Mutations in a minibinder against a DUF5050 domain-containing protein

The site studied here, on a DUF5050 domain-containing protein from the snail Biomphalaria glabrata, poses a mixed chemical problem. Its strands offer backbone groups for hydrogen bonding, while leucines and aromatic rings lie among aspartates and arginines. A binder must cover the nonpolar surface without burying polar groups unpaired. All structures and binding effects below come from computation, and none has been measured.

Target sequence: MLFYTDYGLNVIASVNLDGSHFQNVISSGLDSPRGLTLNPKTRTIFWTDWGQNPRIESASYDGTNRQVLISTDIRWPNSIAIDLDNNRLYYVDGTLGKIESSDLSGNDRQILFRDNGAHFYGIDVFGGYIYYTDWARR

Starting binder, 68 residues: DKLEEAKKLAEKIFRENNVGSVQVAVDDDDEEFQEELIAFRLKLANSAKNKDKLVEPDVYIKKIPKSR

Structure prediction before any mutation:
Amino acid sequence: MLFYTDYGLNVIASVNLDGSHFQNVISSGLDSPRGLTLNPKTRTIFWTDWGQNPRIESASYDGTNRQVLISTDIRWPNSIAIDLDNNRLYYVDGTLGKIESSDLSGNDRQILFRDNGAHFYGIDVFGGYIYYTDWARR
Amino acid sequence: DKLEEAKKLAEKIFRENNVGSVQVAVDDDDEEFQEELIAFRLKLANSAKNKDKLVEPDVYIKKIPKSR
């Protein structure tokens, strides 16, 4: 099963790896969805929206139980990742130049670091490390 | 294999739509290709401005500090 954000249609969609069973998981209330990560153990999706109300949200794989997790001190959340071993979310902000973490409920927010000249774009987490990209530095 | 199928489908979706991000639901037993999935997802994100040409990004790495 594959999930993706579509910022042209403003949906979050899913499809099986063979291309069958397409569905719109979230089809309303999205401004500019971009980053997406999954918790396959709880069947939960998390996504970023950098539109007029910048935020991070979650929902079940079927679109139920939708919640806003983070809506303060956030401007351009380009990407989000999950650390399943420690149950933490990691996300970048391209305008604020920070990489931040929270628990899976959007609480206990901590800034990992700032880079004043950065434009952070992608992030992932594996093996105790953060992997990220910075469009200001390629 | 499943990784190749997932990458081919993700590239097709990326080409045909206005994709912000793609994620594949994998269980814990598939960790052997996690590093390839990381590189692939970062490449897609890095190519968002020119989806006709996927561009390998410069990837930066930070160690996660101990939780307090």

The binder meets the target with two helices, two strands and their connecting loops. Mutations always refer to the binder, and the residues they contact belong to the target. Each candidate is made from and compared with the running best, initially the starting design.

1. A48->L enlarges a second-helix alanine that only grazes target Y7 and Y121. Predicted affinity is essentially unchanged, and the mutation is not kept. The leucine reaches target R34, but this peripheral contact seems to add little.

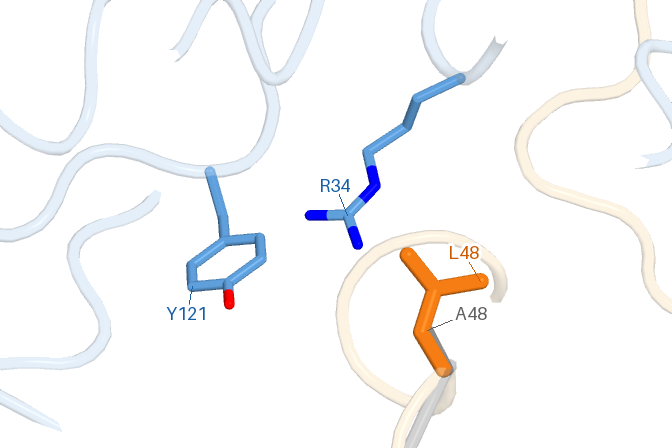
A48->L near target R34 and Y121, with the old side chain gray, the new one orange and target residues blue. In every panel, a dashed line is a polar contact in that particular model; the discussion ignores those that don't recur across predictions.

2. A25->G + K62->R + P65->W alters both strands and a loop. A25 pairs its backbone with target M1, K62 pairs with I130 and lies against F113, and P65 skims L112. Computed binding goes down, and the candidate has no reliable placement. Glycine may loosen the first strand, or losing proline may loosen the loop, but the effects cannot be separated.

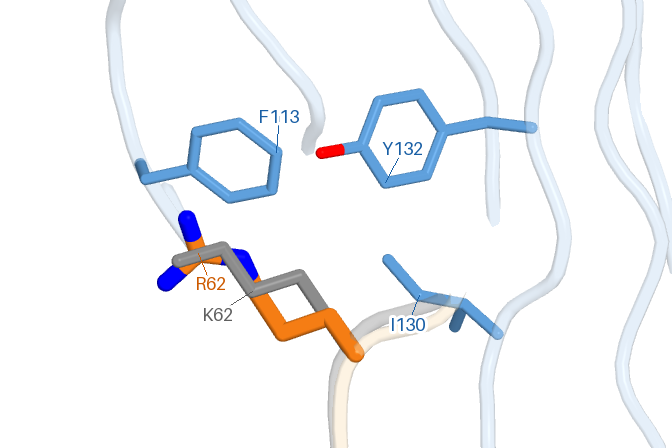
K62->R with target F113, I130 and Y132.

3. In Q23->W + Q34->M + K63->L, the original first-strand glutamine hydrogen-bonds to the backbone of target F3 and L36 and rests along L36 to L38. Q34 touches target F126, and K63 touches Y129. The modelled interaction gets weaker, with no dependable binding arrangement. Tryptophan may be too bulky beside the paired strands, though the other mutations could contribute.

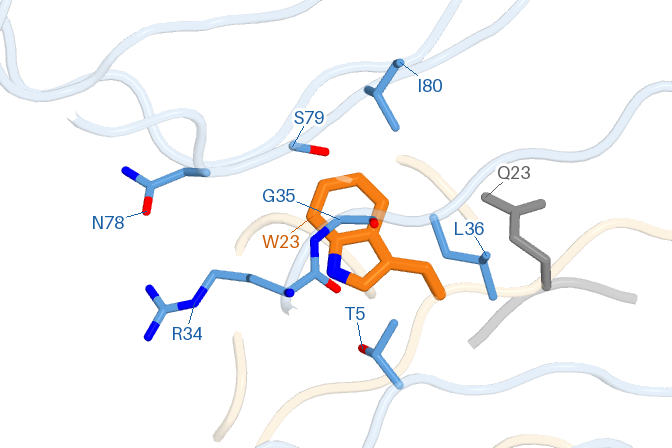
Q23->W laid onto the earlier design's pose, near target T5, R34, L36 and S79.

4. L9->S + A10->N + V19->F changes the first helix and the following loop. L9 sits against target L2 and L17, A10 brushes L2, and V19 contacts Y4. Predicted affinity falls, and the complex becomes uncertain. Small polar residues plausibly cover the target leucines poorly and destabilize the helix, although the phenylalanine may also interfere.

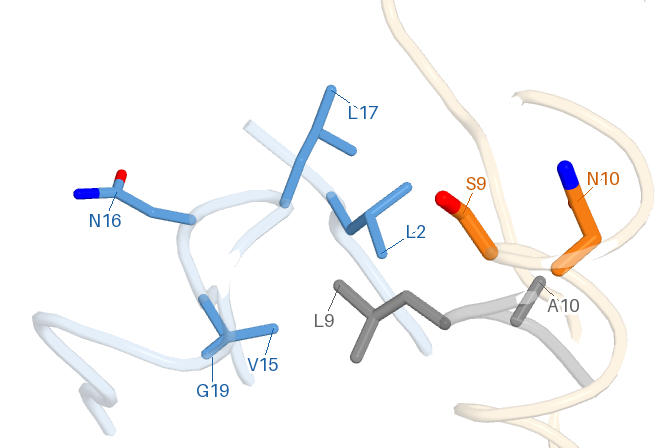
L9->S + A10->N with target L2, V15 and L17.

5. G20->A adds a methyl group to a loop residue that bonds through its backbone to target T5. Computed binding holds about level, so the starting design remains the running best. Alanine keeps a backbone bond to T5 and touches R34, while binder S21 loses its backbone pairing with R34. These changes may cancel.

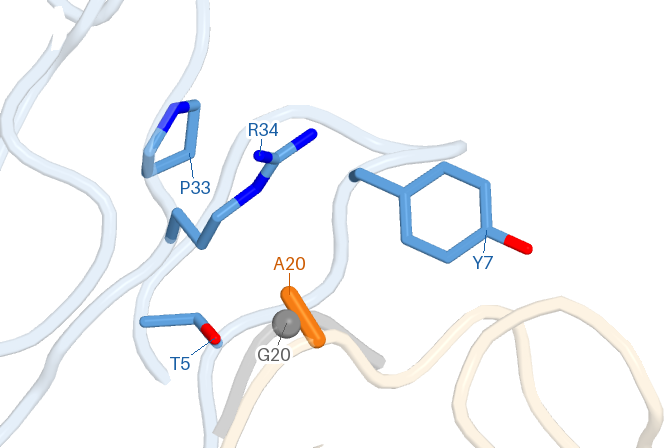
G20->A with target T5, Y7 and R34.

6. A45->L extends a second-helix alanine that rests on target Y121. Predicted affinity rises, and this candidate becomes the running best. Leucine keeps the same partner and probably covers more of its aromatic ring, while also suiting a helix. Nearby, binder S21 gains a hydrogen bond to the backbone of target R34, and binder L42 loses contact with Y131.

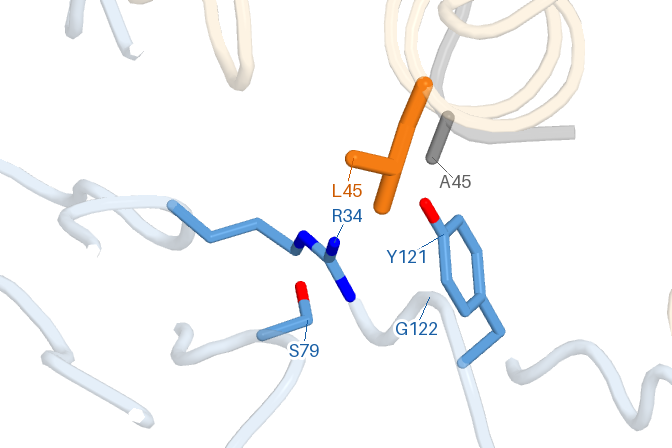
A45->L with target R34, Y121 and G122.

7. I64->L moves a side-chain branch just beyond the second strand. The isoleucine nestles among target Y90, G128, Y129 and I130 and bonds to the backbone of G128. Computed binding goes up sharply, and L64 is carried forward. Leucine has the same partners, so its shape may simply fit better, but local contacts do not explain so large a gain. The distant part of the interface also rearranges: binder K2 reaches target L17, L9 reaches V15, and N17 bonds to D6, while N18 leaves Y7. From here the first strand is modelled two residues out of its original register, pairing binder Q23 with target T5 and A25 with F3.

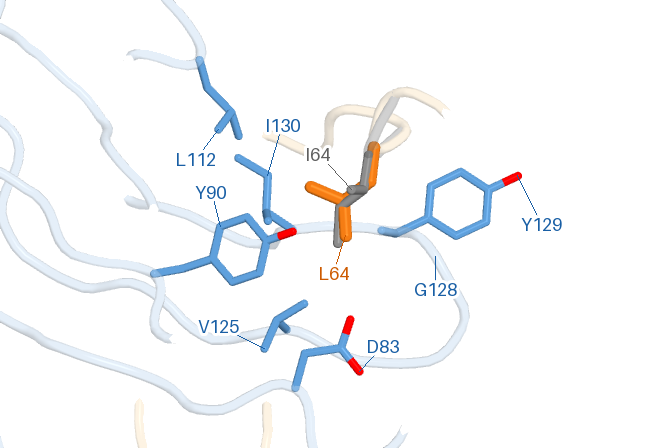
I64->L with target Y90, L112, G128, Y129 and I130.

8. E5->D + I13->S + L42->T involves both helices. E5 is marginally in contact with target L17, I13 leans on Y4, and L42 covers G122, I123 and Y131. The modelled interaction gets much weaker, and no trustworthy pose emerges. Likely causes are the loss of two hydrophobic side chains and the lower helix propensity of all three replacements.

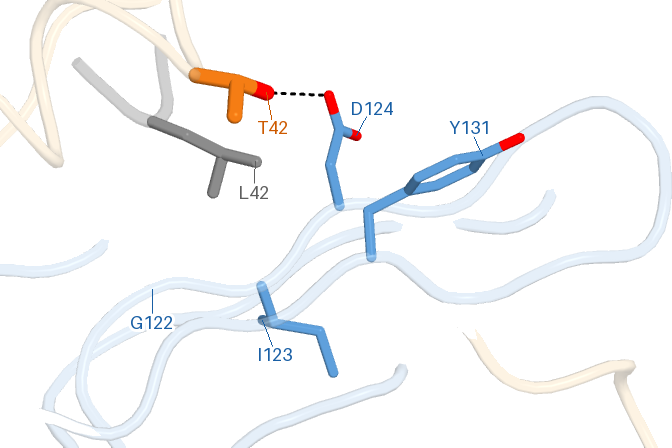
L42->T with target G122, I123, D124 and Y131.

9. V19->M + V22->I + E35->M replaces a loop valine against target G8, a strand valine just touching Y4 and T5, and a helix glutamate against F126. There is no appreciable change in predicted affinity, and none is retained. The methionines inherit the old contacts and I22 only grazes T5, so the added nonpolar bulk apparently finds little to bury.

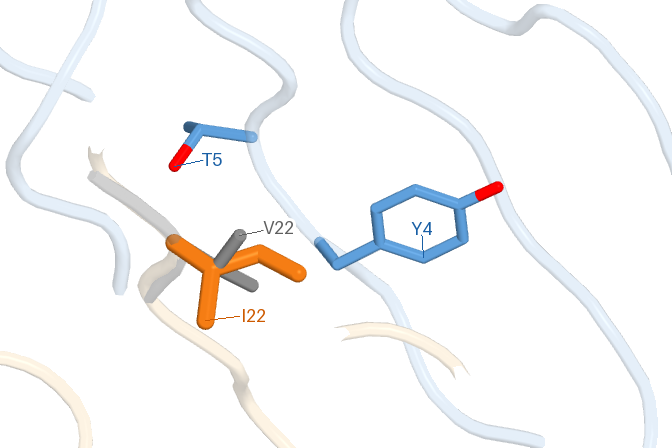
V22->I with target Y4 and T5.

10. N17->S shortens a loop residue that hydrogen-bonds to target D6. Computed binding goes down. Serine stays close to D6 but no longer bonds to it, binder N18 returns to target Y7, and binder Q23 loses its backbone pairing with T5. The longer amide probably helps hold the loop and adjoining strand in position.

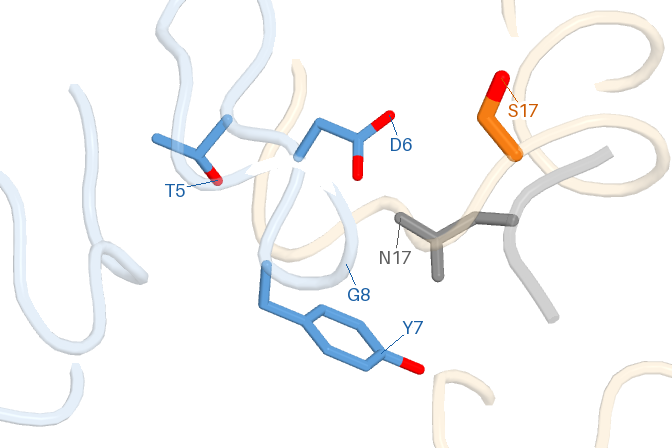
N17->S with target T5, D6, Y7 and G8.

11. A10->T + Q23->E + D58->A changes an alanine lightly touching target L2, the glutamine that pairs with T5 beside G35 and L36, and a loop aspartate against R138. Predicted affinity falls steeply. All three positions keep their partners, so their contacts do not explain the drop, although the bond from binder N17 to target D6 disappears. Glutamate may be costly to bury beside L36, and alanine cannot offset the charge of R138.

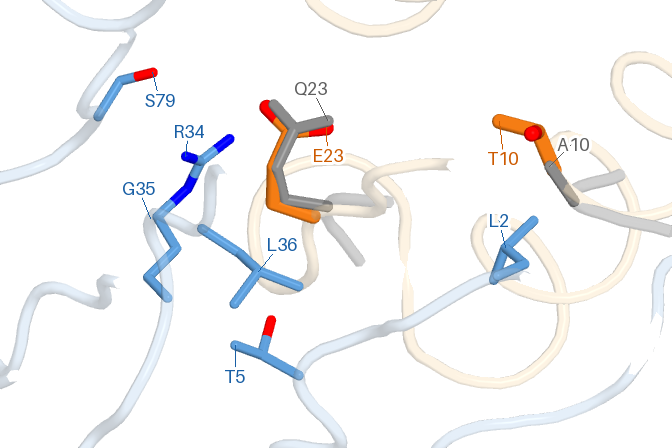
Q23->E + A10->T with target L2, T5, G35 and L36.

12. V24->I + N46->E + A48->S modifies the first strand and second helix. V24 contacts target L2, N46 hydrogen-bonds to W135, and A48 sits at the fringe of Y121 and W135. The modelled interaction gets stronger, and all three mutations enter the running best. I24 stays against L2, and S48 makes little contact. E46 keeps the hydrogen bond, lies against W135 and adds a salt bridge to target R138. That charge pair is an attractive explanation, but no candidate tests it alone.

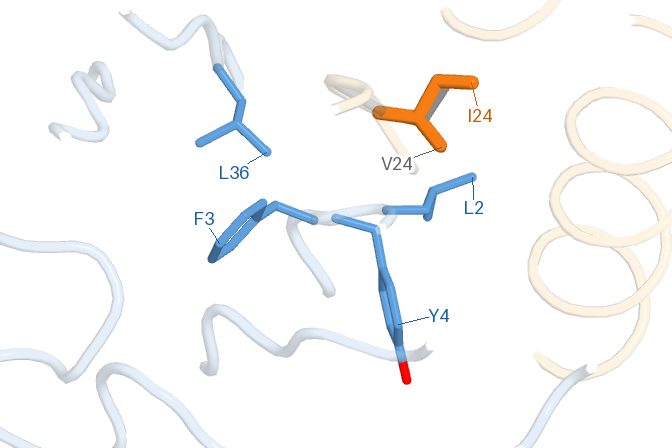
V24->I with target L2, F3, Y4 and L36.

13. In N18->V + A25->V + R41->Y, the loop asparagine has no persistent partner. A25 pairs with target F3 and fits against L36 to L38, while R41, in the second helix, forms a salt bridge with D124 and bonds to the backbone of L36. Computed binding goes down markedly, leaving the binder without a credible pose. Tyrosine cannot replace the arginine's charge, and valine may crowd position 25; either could be responsible.

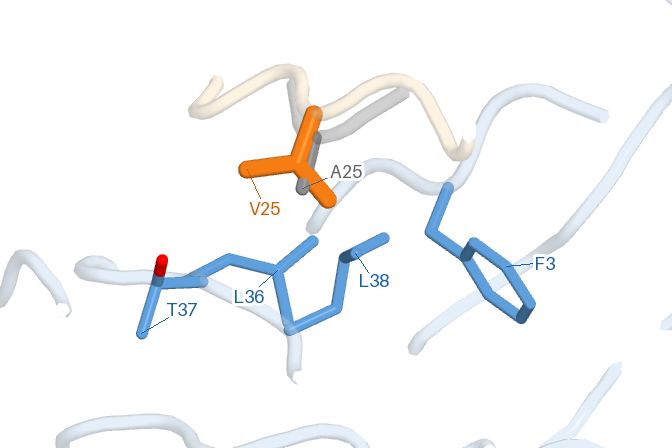
A25->V with target F3, L36, T37 and L38.

14. K49->G removes a loop side chain that has no steady contact in the running best. The modelled interaction is about as strong as before, and lysine stays. Glycine also finds no partner, consistent with a position that contributes little.

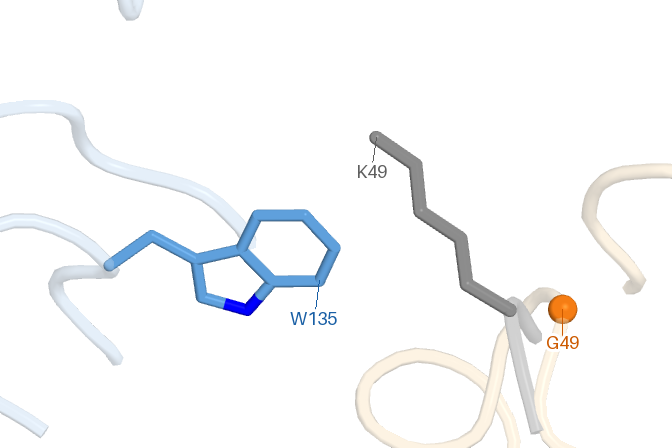
K49->G near target W135.

15. E46->A + P57->I + L64->K replaces the glutamate engaging target W135 and R138, a loop proline against T133, and the leucine among Y90, L112, Y129 and I130. Predicted affinity falls a long way, and the model cannot place the binder with confidence. Removing a salt bridge while putting a charge into a hydrophobic pocket is a plausible cause, though the proline may matter too.

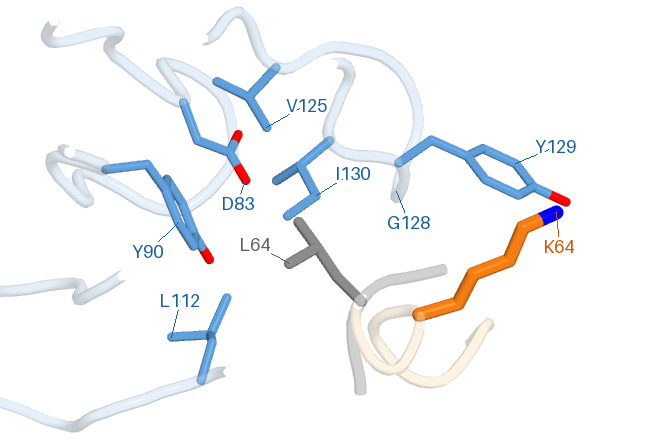
L64->K laid onto the earlier design's pose, with target Y90, L112, Y129 and I130.

16. Q23->F + A25->L + I61->W enlarges residues in both strands. Q23 pairs with target T5, A25 pairs with F3, and I61 lies across Y129 and Y131. Computed binding goes down substantially, and the pose shifts. The first strand returns to its original register, with F23 paired to target F3 and L25 to M1, and binder N17 loses its bond to D6. W61 touches Y131 but not Y129. The larger side chains probably do not fit the previous arrangement.

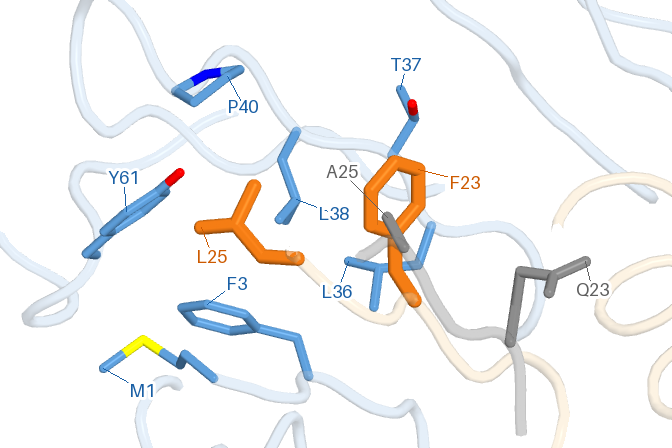
Q23->F + A25->L with the old binder laid onto the new pose, near target M1, F3, L36, L38 and P40.

The overall best is candidate 12, which carries V24->I + A45->L + N46->E + A48->S + I64->L. Its predicted affinity is far above that of the starting design, and its interface is modelled with confidence.

Final binder: DKLEEAKKLAEKIFRENNVGSVQIAVDDDDEEFQEELIAFRLKLLESSKNKDKLVEPDVYIKKLPKSR

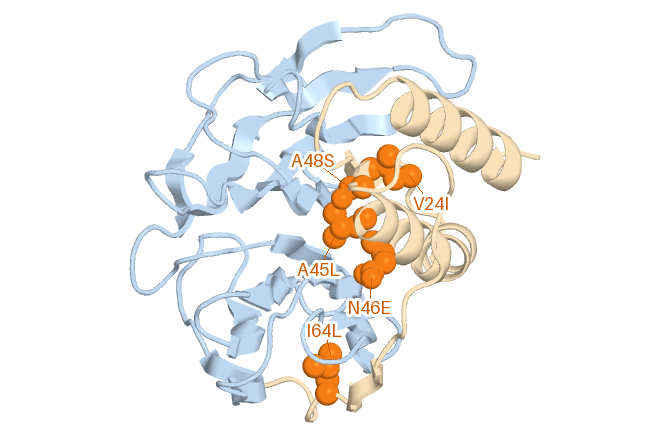
The whole final complex, with the target pale blue, the binder pale orange and side chains that differ from the start as orange spheres.

The predictions favor a binder that pairs its backbone with two target segments, M1 to T5 and G128 to Y132, and covers the adjacent surface with well-fitted aliphatic side chains. Single mutations support leucine at binder position 64 beside target Y90 and I130, leucine at 45 against Y121, and asparagine at 17 for bonding to D6. Contacts and combined mutations suggest, less firmly, keeping binder L9, I13, I24, L42 and I61 hydrophobic, R41 positive opposite target D124, and E46 negative opposite R138. Binder positions 20, 48 and 49 tolerate the substitutions tried. On the same combined evidence, the predictions disfavor bulky residues at binder positions 23 and 25, a new charge at 23 or 64, and small polar residues in place of the helices' hydrophobic contacts.